Biochemist: The target is an NAD-binding protein from Desulfuromonadia, possibly a single domain of it: MGEVGAATRMKFVVNLVQSELMVALAEGLVLGEKLGFNAEKILEVLESGGVASPLFNAKGRSIARGDFSRNLALKYVYEGLMQAKEVADKSSLELPAANAVAKVYEKAVKAGRGEEDFSAVIKELG

The starting nanobody, numbered sequentially along its chain, is: DVQLQESGGGLVQAGGSLRLSCAASGSIDSKYEMGWWRQAPGKEREFVARIDSSGKIVLADSVKGRFTISIDSAENTLALQMNRLKPEDTAVYYCFAVYIRRYWGQGTQVTVSS

This is the structural model for those sequences.
Amino acid sequence: MGEVGAATRMKFVVNLVQSELMVALAEGLVLGEKLGFNAEKILEVLESGGVASPLFNAKGRSIARGDFSRNLALKYVYEGLMQAKEVADKSSLELPAANAVAKVYEKAVKAGRGEEDFSAVIKELG
Amino acid sequence: DVQLQESGGGLVQAGGSLRLSCAASGSIDSKYEMGWWRQAPGKEREFVARIDSSGKIVLADSVKGRFTISIDSAENTLALQMNRLKPEDTAVYYCFAVYIRRYWGQGTQVTVSS
């Protein structure tokens, strides 16, 4: 397995974490707004604590503006997540969070959101 | 918080037309995507049409060429013009709005008789 193969394997790991983080942020924003907080306040609190992430800051701000223009297409994030799950299945690894998250992305793709930014997955929650 | 109220449903013969309206009030603004889903008896809700916050329109394949969606942002009113209606279009039609939380209207019945 060469260095090109290692880069591909690492991409699966990064895609897994990225796709799960996006849904975690999306659920957090939906819950927080249900509880009476606005998105900017939620993001401010997340940014000041131990769960701060450049992804949350960038994608959260775009969501708060209602901006879902394509930076990274949702269909490709879903495809990368499914590839990571395939690798885990072949290695007899259980990825329960990935399984749940994949259903959220699948719903968004079936709703015709594949060409939107992957943050548009939030629109299928709730 | 956003409130949505549909109107314009009713009984129409196949081949006919109806125009649905959805009045939005509360904290609705230009960040929201708005659209329509429908639910026939005993079936799951299915997507019909939407306008996203950038103005991009997406229609379900089953309604392309027959339905037109539009929004009057000055009056926060979403419309669905339904032409060449078929019995299979019979359903309760629900207006929705979303960019973080998803809001639904109460629904309006559309019945298409043959």
């Amino acid at each position: 397995m060469g260095e090109v193969g290692a880069a591909t394997r690492m991409k699966f790991v990064v895609n897994l974490v990225q796709s799960e983080l996006m849904v975690a942020l999306a659920e957090g924003l939906v819950l927080g707004e249900k509880l009476g907080f606005n998105a900017e306040k939620i993001l401010e609190v997340l940014e000041s604590g131990g769960v701060a992430s450049p992804l949350f800051n960038a994608k959260g701000r775009s969501i708060a503006r209602g901006d879902f223009s394509r930076n990274l297409a949702l269909k490709y994030v879903y495809e990368g997540l499914m590839q990571a799950k395939e690798v885990a299945d072949k290695s007899s690894l259980e990825l329960p969070a990935a399984n749940a998250v994949a259903k959220v992305y699948e719903k968004a793709v079936k709703a015709g959101r594949g060409e939107e930014d992957f943050s548009a997955v939030i629109k299928e929650l709730g | 918080d956003v409130q949505l109220q549909e109107s314009g449903g009713g009984l129409v013969q196949a081949g006919g037309s109806l125009r649905l309206s959805c009045a939005a009030s509360g904290s609705i603004d230009s960040k929201y995507e708005m659209g329509w889903w429908r639910q026939a008896p005993g079936k799951e809700r299915e997507f019909v049409a939407r306008i996203d916050s950038s103005g991009k329109i997406v229609l379900a394949d089953s309604v392309k060429g027959r339905f037109t969606i539009s929004i009057d942002s000055a009056e926060n009113t979403l419309a669905l013009q339904m032409n060449r209606l078929k019995p299979e279009d019979t359903a309760v039609y629900y207006c929705f709005a979303v960019y973080i939380r998803r809001y639904w209207g109460q629904g309006t019945q559309v019945t298409v008789s043959s």

Structural biologist: Every structure and outcome here is a computed prediction, with no binding measurements behind it.

Biochemist: The first round is I100->R in CDR3. The isoleucine nestles against the target's helical residues L29, V30, E33, I63 and I122. What happens to binding in this variant?

Structural biologist: It likely goes down sharply. Arginine forms a salt bridge with target E33, touches I63 and A64, and hydrogen-bonds to the A64 backbone, but it loses L29, V30 and I122. The polar gains apparently cannot repay the loss of hydrophobic contact. The starting design remains the template.

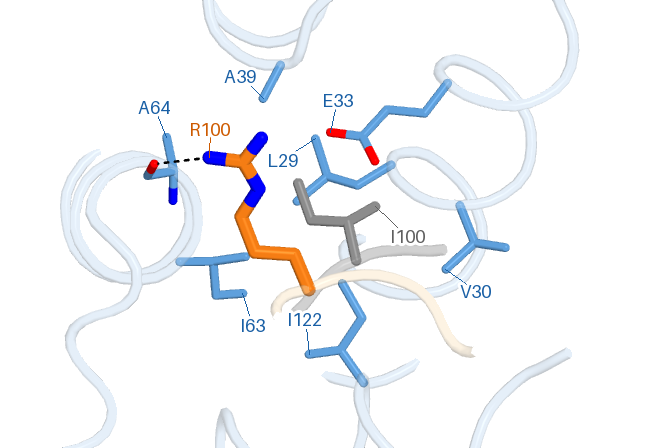
I100->R near target L29, V30, E33, I63, A64 and I122, with the old side chain gray, the new one orange and the target's residues blue. Dashes in these pictures mark polar contacts in a single prediction; only those that persist from model to model count as bonds in the text.

Biochemist: Next door in CDR3, Y99 rests against the target's A64 and F68. Is the Y99->F variant a stronger binder?

Structural biologist: No, it's predicted to be weaker. Phenylalanine keeps A64 but trades F68 for G66. Only a hydroxyl has been removed, so that group may help seat the ring, although no specific hydrogen bond accounts for it.

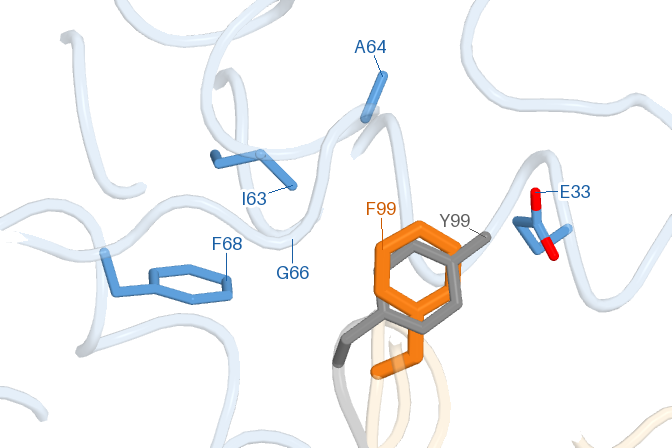
Y99->F with target A64, G66 and F68.

Biochemist: Y99->E puts an acid in place of the ring that meets target A64 and F68. Sort it into one of three bins: stronger binder, weaker binder, or no change.

Structural biologist: Weaker binder, by a wide predicted margin. Glutamate only grazes those residues, and the binder's K31 and S53 lose their contacts with target G66. A charge is probably a poor substitute for a broad ring on this largely nonpolar surface.

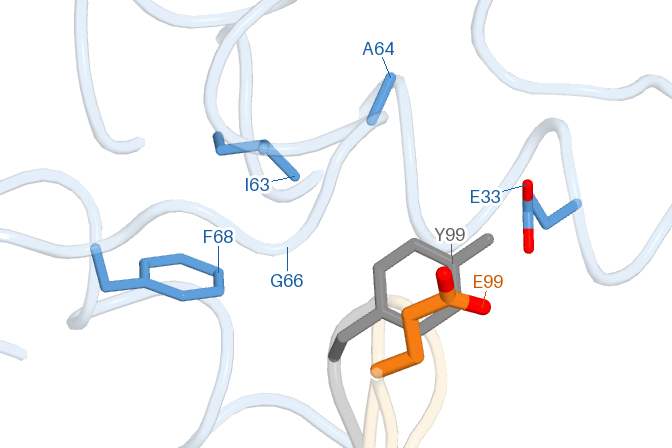
Y99->E with target A64, G66 and F68.

Biochemist: V98, also in CDR3, leans on the target's K123. Would V98->W hurt how this binder sticks to the target?

Structural biologist: Yes, it's predicted to hurt badly. Tryptophan reaches target F68 and I122 as well as K123, but the binder's Y99 loses F68, and its K31 leaves target R65 and G66. The bulky ring seems to gain its contacts by displacing its neighbors.

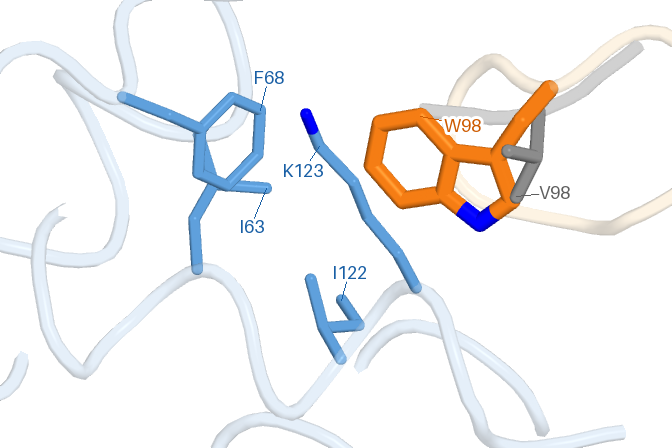
V98->W with target F68, I122 and K123.

Biochemist: In CDR2, R50 hydrogen-bonds to the backbone of target A111 and G112, and lies against R113 despite their shared charge. What happens to binding with R50->G?

Structural biologist: It likely falls a long way. Glycine makes no lasting contact with the target. Whatever repulsion there is between the arginines, the hydrogen bonds and the contact from a long side chain appear to outweigh it.

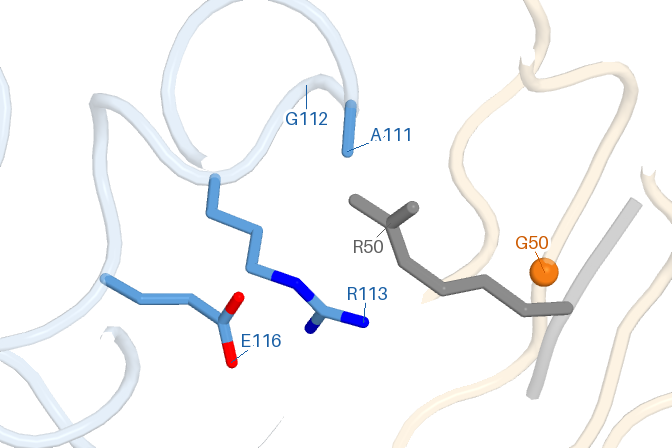
R50->G with target A111, G112 and R113.

Biochemist: R50->K keeps a positive charge where arginine meets target R113 and the A111 and G112 backbone. Is that a stronger binder?

Structural biologist: No, the prediction is a weaker one. Lysine still lies along R113 and adds a salt bridge with target E116, but the backbone hydrogen bonds disappear. That suggests arginine's flat guanidinium group, with its spread of hydrogen-bond donors, offers something charge alone cannot.

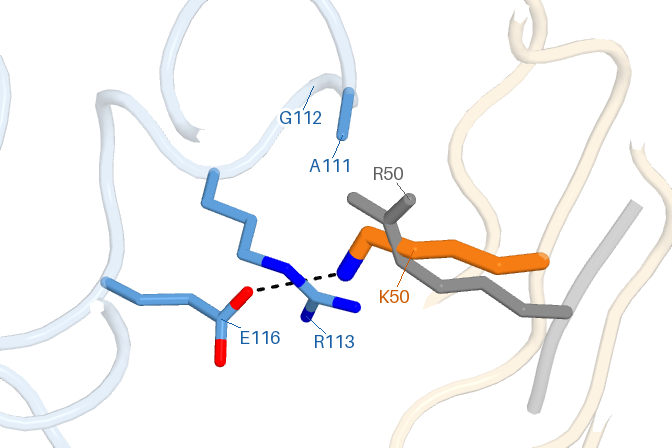
R50->K with target A111, G112, R113 and E116.

Biochemist: V98->A trims the valine that touches target K123. Which bin: stronger, weaker, or no change?

Structural biologist: Weaker, as modelled. Alanine has no consistent contact with the target, and the binder's Y99 shifts from target F68 toward G66. Taken with the tryptophan result, this suggests a space that valine fills well.

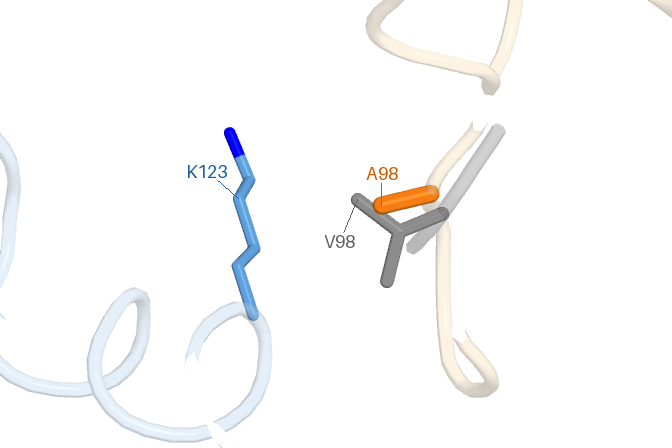
V98->A with target K123.

Biochemist: S53 in CDR2 hydrogen-bonds to the backbone of the target's loop residue G66. Would S53->G hurt binding?

Structural biologist: Yes, it's expected to. The hydrogen bond goes, and glycine makes no stable contact in its place. The serine probably pins this edge of the interface, and glycine may also loosen CDR2.

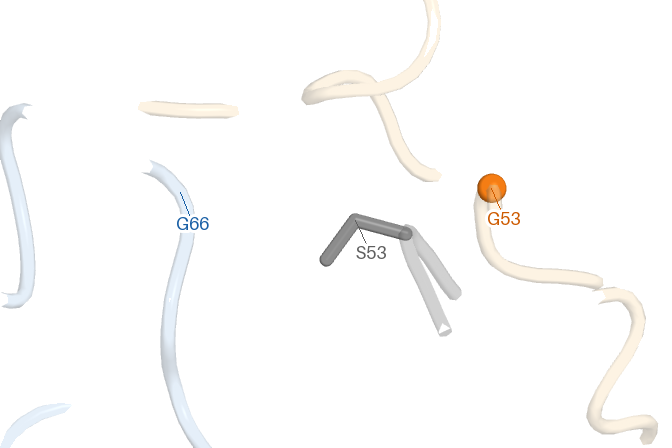
S53->G with target G66.

Biochemist: R102 in CDR3 forms a salt bridge with target E124, hydrogen-bonds to the K123 backbone and sits near the positive R113. What does R102->Q do to binding?

Structural biologist: It likely stays put. Glutamine gives up the salt bridge but keeps the K123 backbone bond, and it both touches target L125 and bonds to its backbone. Those contacts, with relief from repulsion by R113, may offset the loss. The template keeps its arginine.

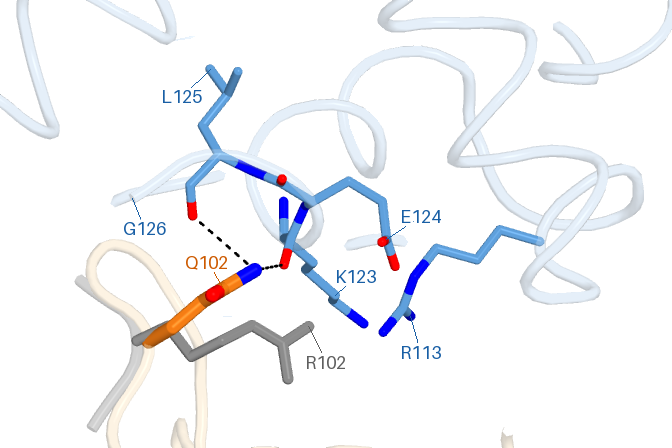
R102->Q with target R113, K123, E124 and L125.

Biochemist: Y99->S puts a small polar side chain where the ring meets target A64 and F68. Is this variant a stronger binder?

Structural biologist: No, it comes out weaker in the prediction. Serine just brushes target F68 and I122, and the binder's K31 slips off target R65 and G66. A hydroxyl without the ring seems too small to cover this surface.

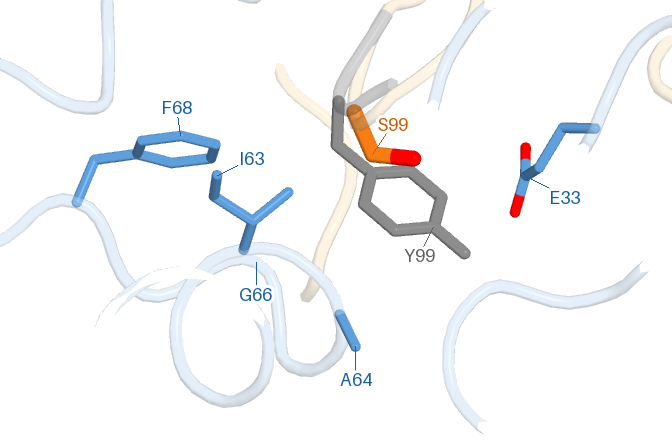
Y99->S with target A64, G66 and F68.

Biochemist: D52 in CDR2 sits close to the target's E116, another acid. Where does D52->L fall: stronger, weaker, or no change?

Structural biologist: A stronger binder, by prediction. Leucine rests against E116, so the likely benefit is that a repulsion gives way to a snug contact. The binder's framework W37 also meets target A111, although its R50 loses the bond to G112 and its Y99 loses F68. D52->L goes into the template.

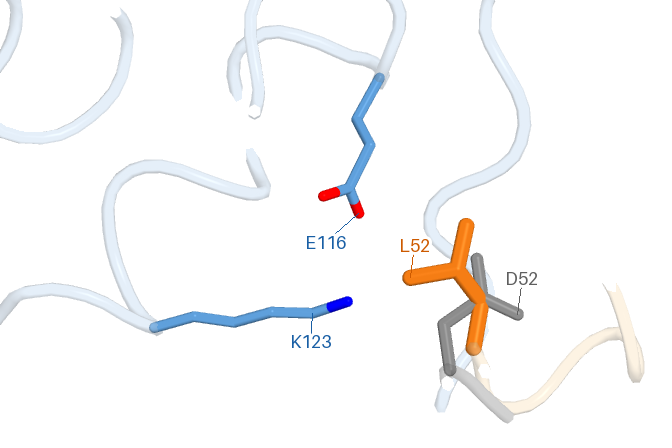
D52->L with target E116 and K123.

Biochemist: In this template, Y99 lies against target A64. Would Y99->D hurt how the binder sticks?

Structural biologist: Yes, the predicted damage is large. Aspartate only skims target F68. The binder's K31 loses target R65 and G66, and its R101 loses contact with target K34. Both acids fare very poorly here, so negative charge probably adds a penalty to the loss of the ring.

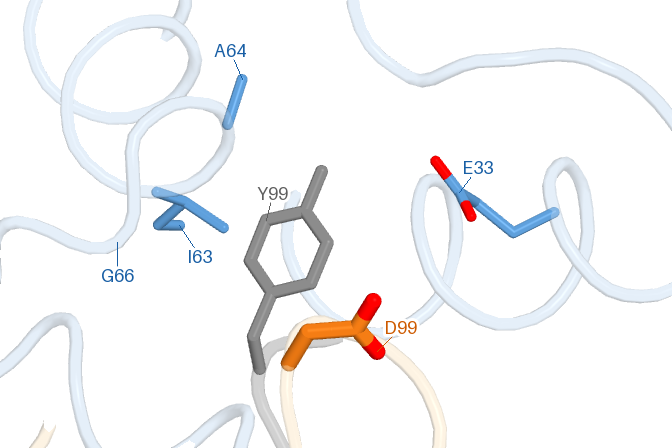
Y99->D with target E33, I63, A64 and G66.

Biochemist: F96, at the base of CDR3, makes only glancing contact with target R113 and K123. What happens to binding with F96->W?

Structural biologist: It likely goes down. Tryptophan makes fuller contact with R113, and the binder's Y99 gains a hydrogen bond to the target's A64 backbone, so the contacts don't explain the result. The larger ring system may fit awkwardly within the nanobody.

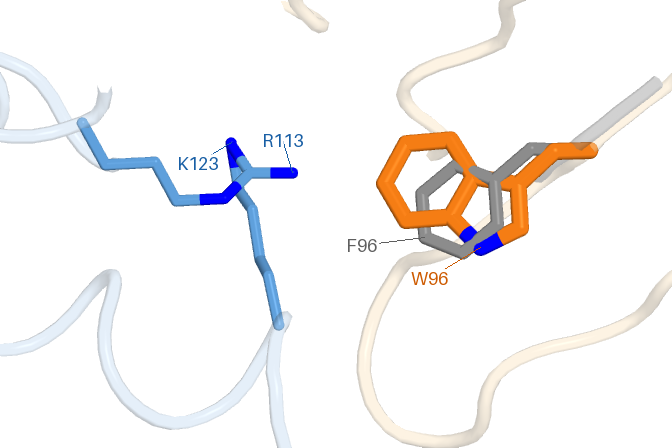
F96->W with target R113 and K123.

Biochemist: V98->L lengthens the side chain against target K123 while keeping it aliphatic. Is it a stronger binder?

Structural biologist: No, it's predicted to bind more weakly. Leucine still touches K123, but the binder's I100 loses target I122 and its W37 loses target A111. Valine's compact, branched shape may hold CDR3 in a position that the smaller and larger replacements do not.

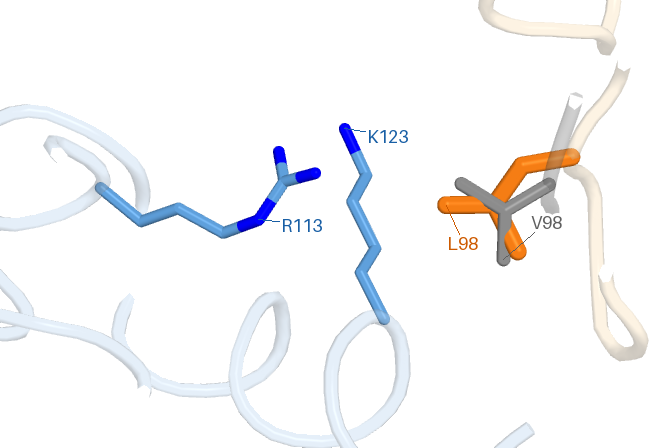
V98->L with target R113 and K123.

Biochemist: F96->Y adds a hydroxyl to the ring that grazes target R113 and K123. Stronger binder, weaker binder, or no change?

Structural biologist: Stronger, according to the prediction. Tyrosine itself only brushes R113. Nearby, the binder's E33 in CDR1 settles against target K123, and its R102 exchanges a backbone hydrogen bond with target L125 for one with K123. The benefit may be indirect, since the ring's own contacts don't account for it. F96->Y joins D52->L in the template.

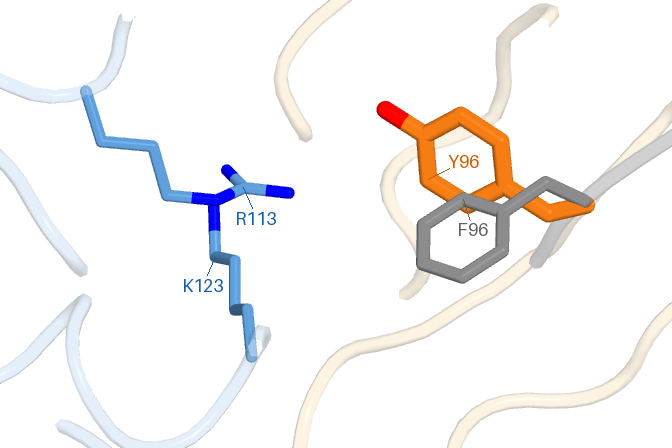
F96->Y with target R113 and K123.

Biochemist: R101 in CDR3 lies across the target's E33 and K34, sharing a positive charge with the lysine. Would R101->D hurt binding?

Structural biologist: Yes, that is the prediction. Aspartate loses the close contact with both residues and places a negative charge near target E33. Reversing the charge seems to swap one repulsion for another while sacrificing the long side chain's reach. The template keeps R101.

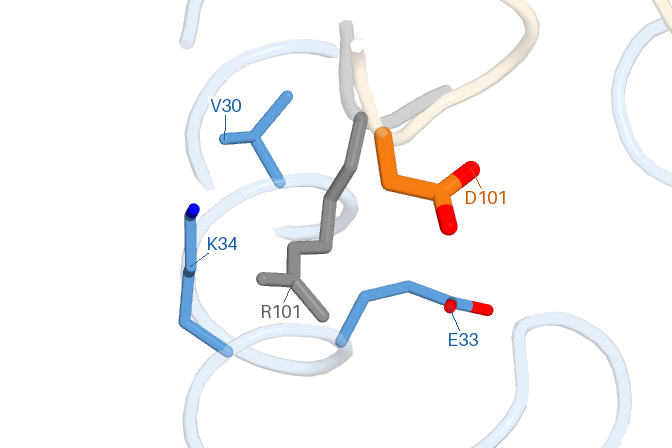
R101->D with target V30, E33 and K34.

Biochemist: R50 now hydrogen-bonds to the target's A111 backbone and lies along R113. How does binding respond to R50->L?

Structural biologist: It likely drops steeply. Leucine hardly reaches either residue. The binder's framework W37 and F47 both lose target A111, and its L52 loses target E116. Arginine appears to anchor this whole side of the interface, which a shorter side chain unable to hydrogen-bond cannot do.

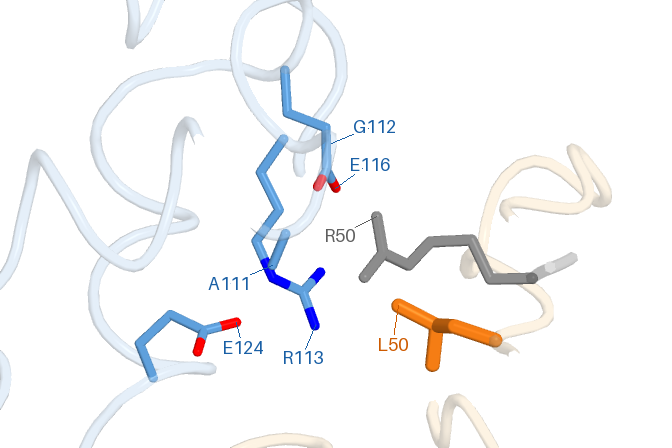
R50->L with target A111, R113 and E116.

Biochemist: I100 still sits among target L29, V30, E33, I63 and I122. Is the I100->L variant a stronger binder?

Structural biologist: No, it's predicted to bind about as well. Leucine keeps close contact only with target E33 and I122, but the binder's Y99 picks up target I63 and bonds to its backbone, perhaps compensating. The patch seems to tolerate another hydrophobic side chain of the same size. The template keeps I100.

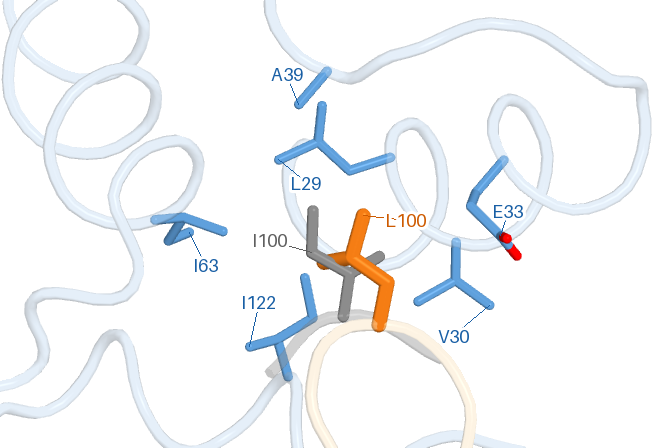
I100->L with target L29, V30, E33, I63 and I122.

Biochemist: Which design comes out best overall?

Structural biologist: The one carrying D52->L and F96->Y. It is predicted to bind better than the start, with a confidently modelled interface: DVQLQESGGGLVQAGGSLRLSCAASGSIDSKYEMGWWRQAPGKEREFVARILSSGKIVLADSVKGRFTISIDSAENTLALQMNRLKPEDTAVYYCYAVYIRRYWGQGTQVTVSS

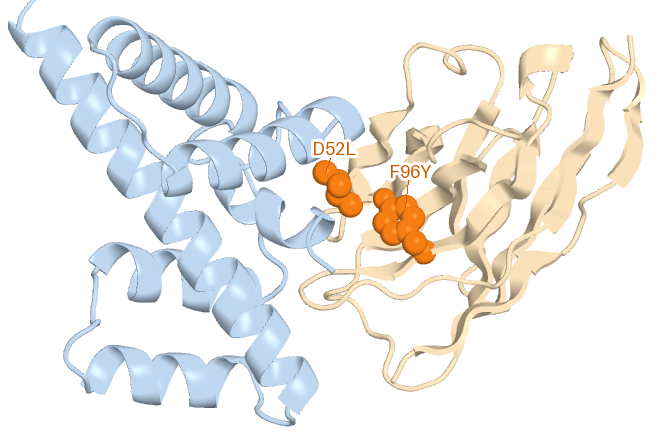
The whole final complex, with the target pale blue, the binder pale orange and the changed side chains, L52 and Y96, as orange spheres.

Biochemist: So what does this target want from a binder?

Structural biologist: In CDR3, the predictions favor isoleucine or leucine at 100 for the hydrophobic patch around target L29, V30, I63 and I122. They favor tyrosine at 99 beside target A64, and a compact valine at 98 against target K123. Tyrosine is preferred at 96, for unclear reasons. Arginine does better than aspartate at 101, while 102 accepts glutamine as well as arginine.

In CDR2, they favor arginine at 50 to bond with the target's A111 backbone, leucine at 52 against target E116, and serine at 53 to bond with the target's G66 backbone. The binder's E33 forms salt bridges with target R113 and K123, and its K31, W37 and F47 also make contact, but none of these is varied, so their importance is untested.

The predictions argue against acids at binder positions 52, 99 and 101, arginine at 100, tryptophan at 96 or 98, and trimming away the side chains at 50, 53 or 98. A new salt bridge or extra contact is not expected to help here if it costs the hydrophobic fit or backbone hydrogen bonds that hold the loops in place.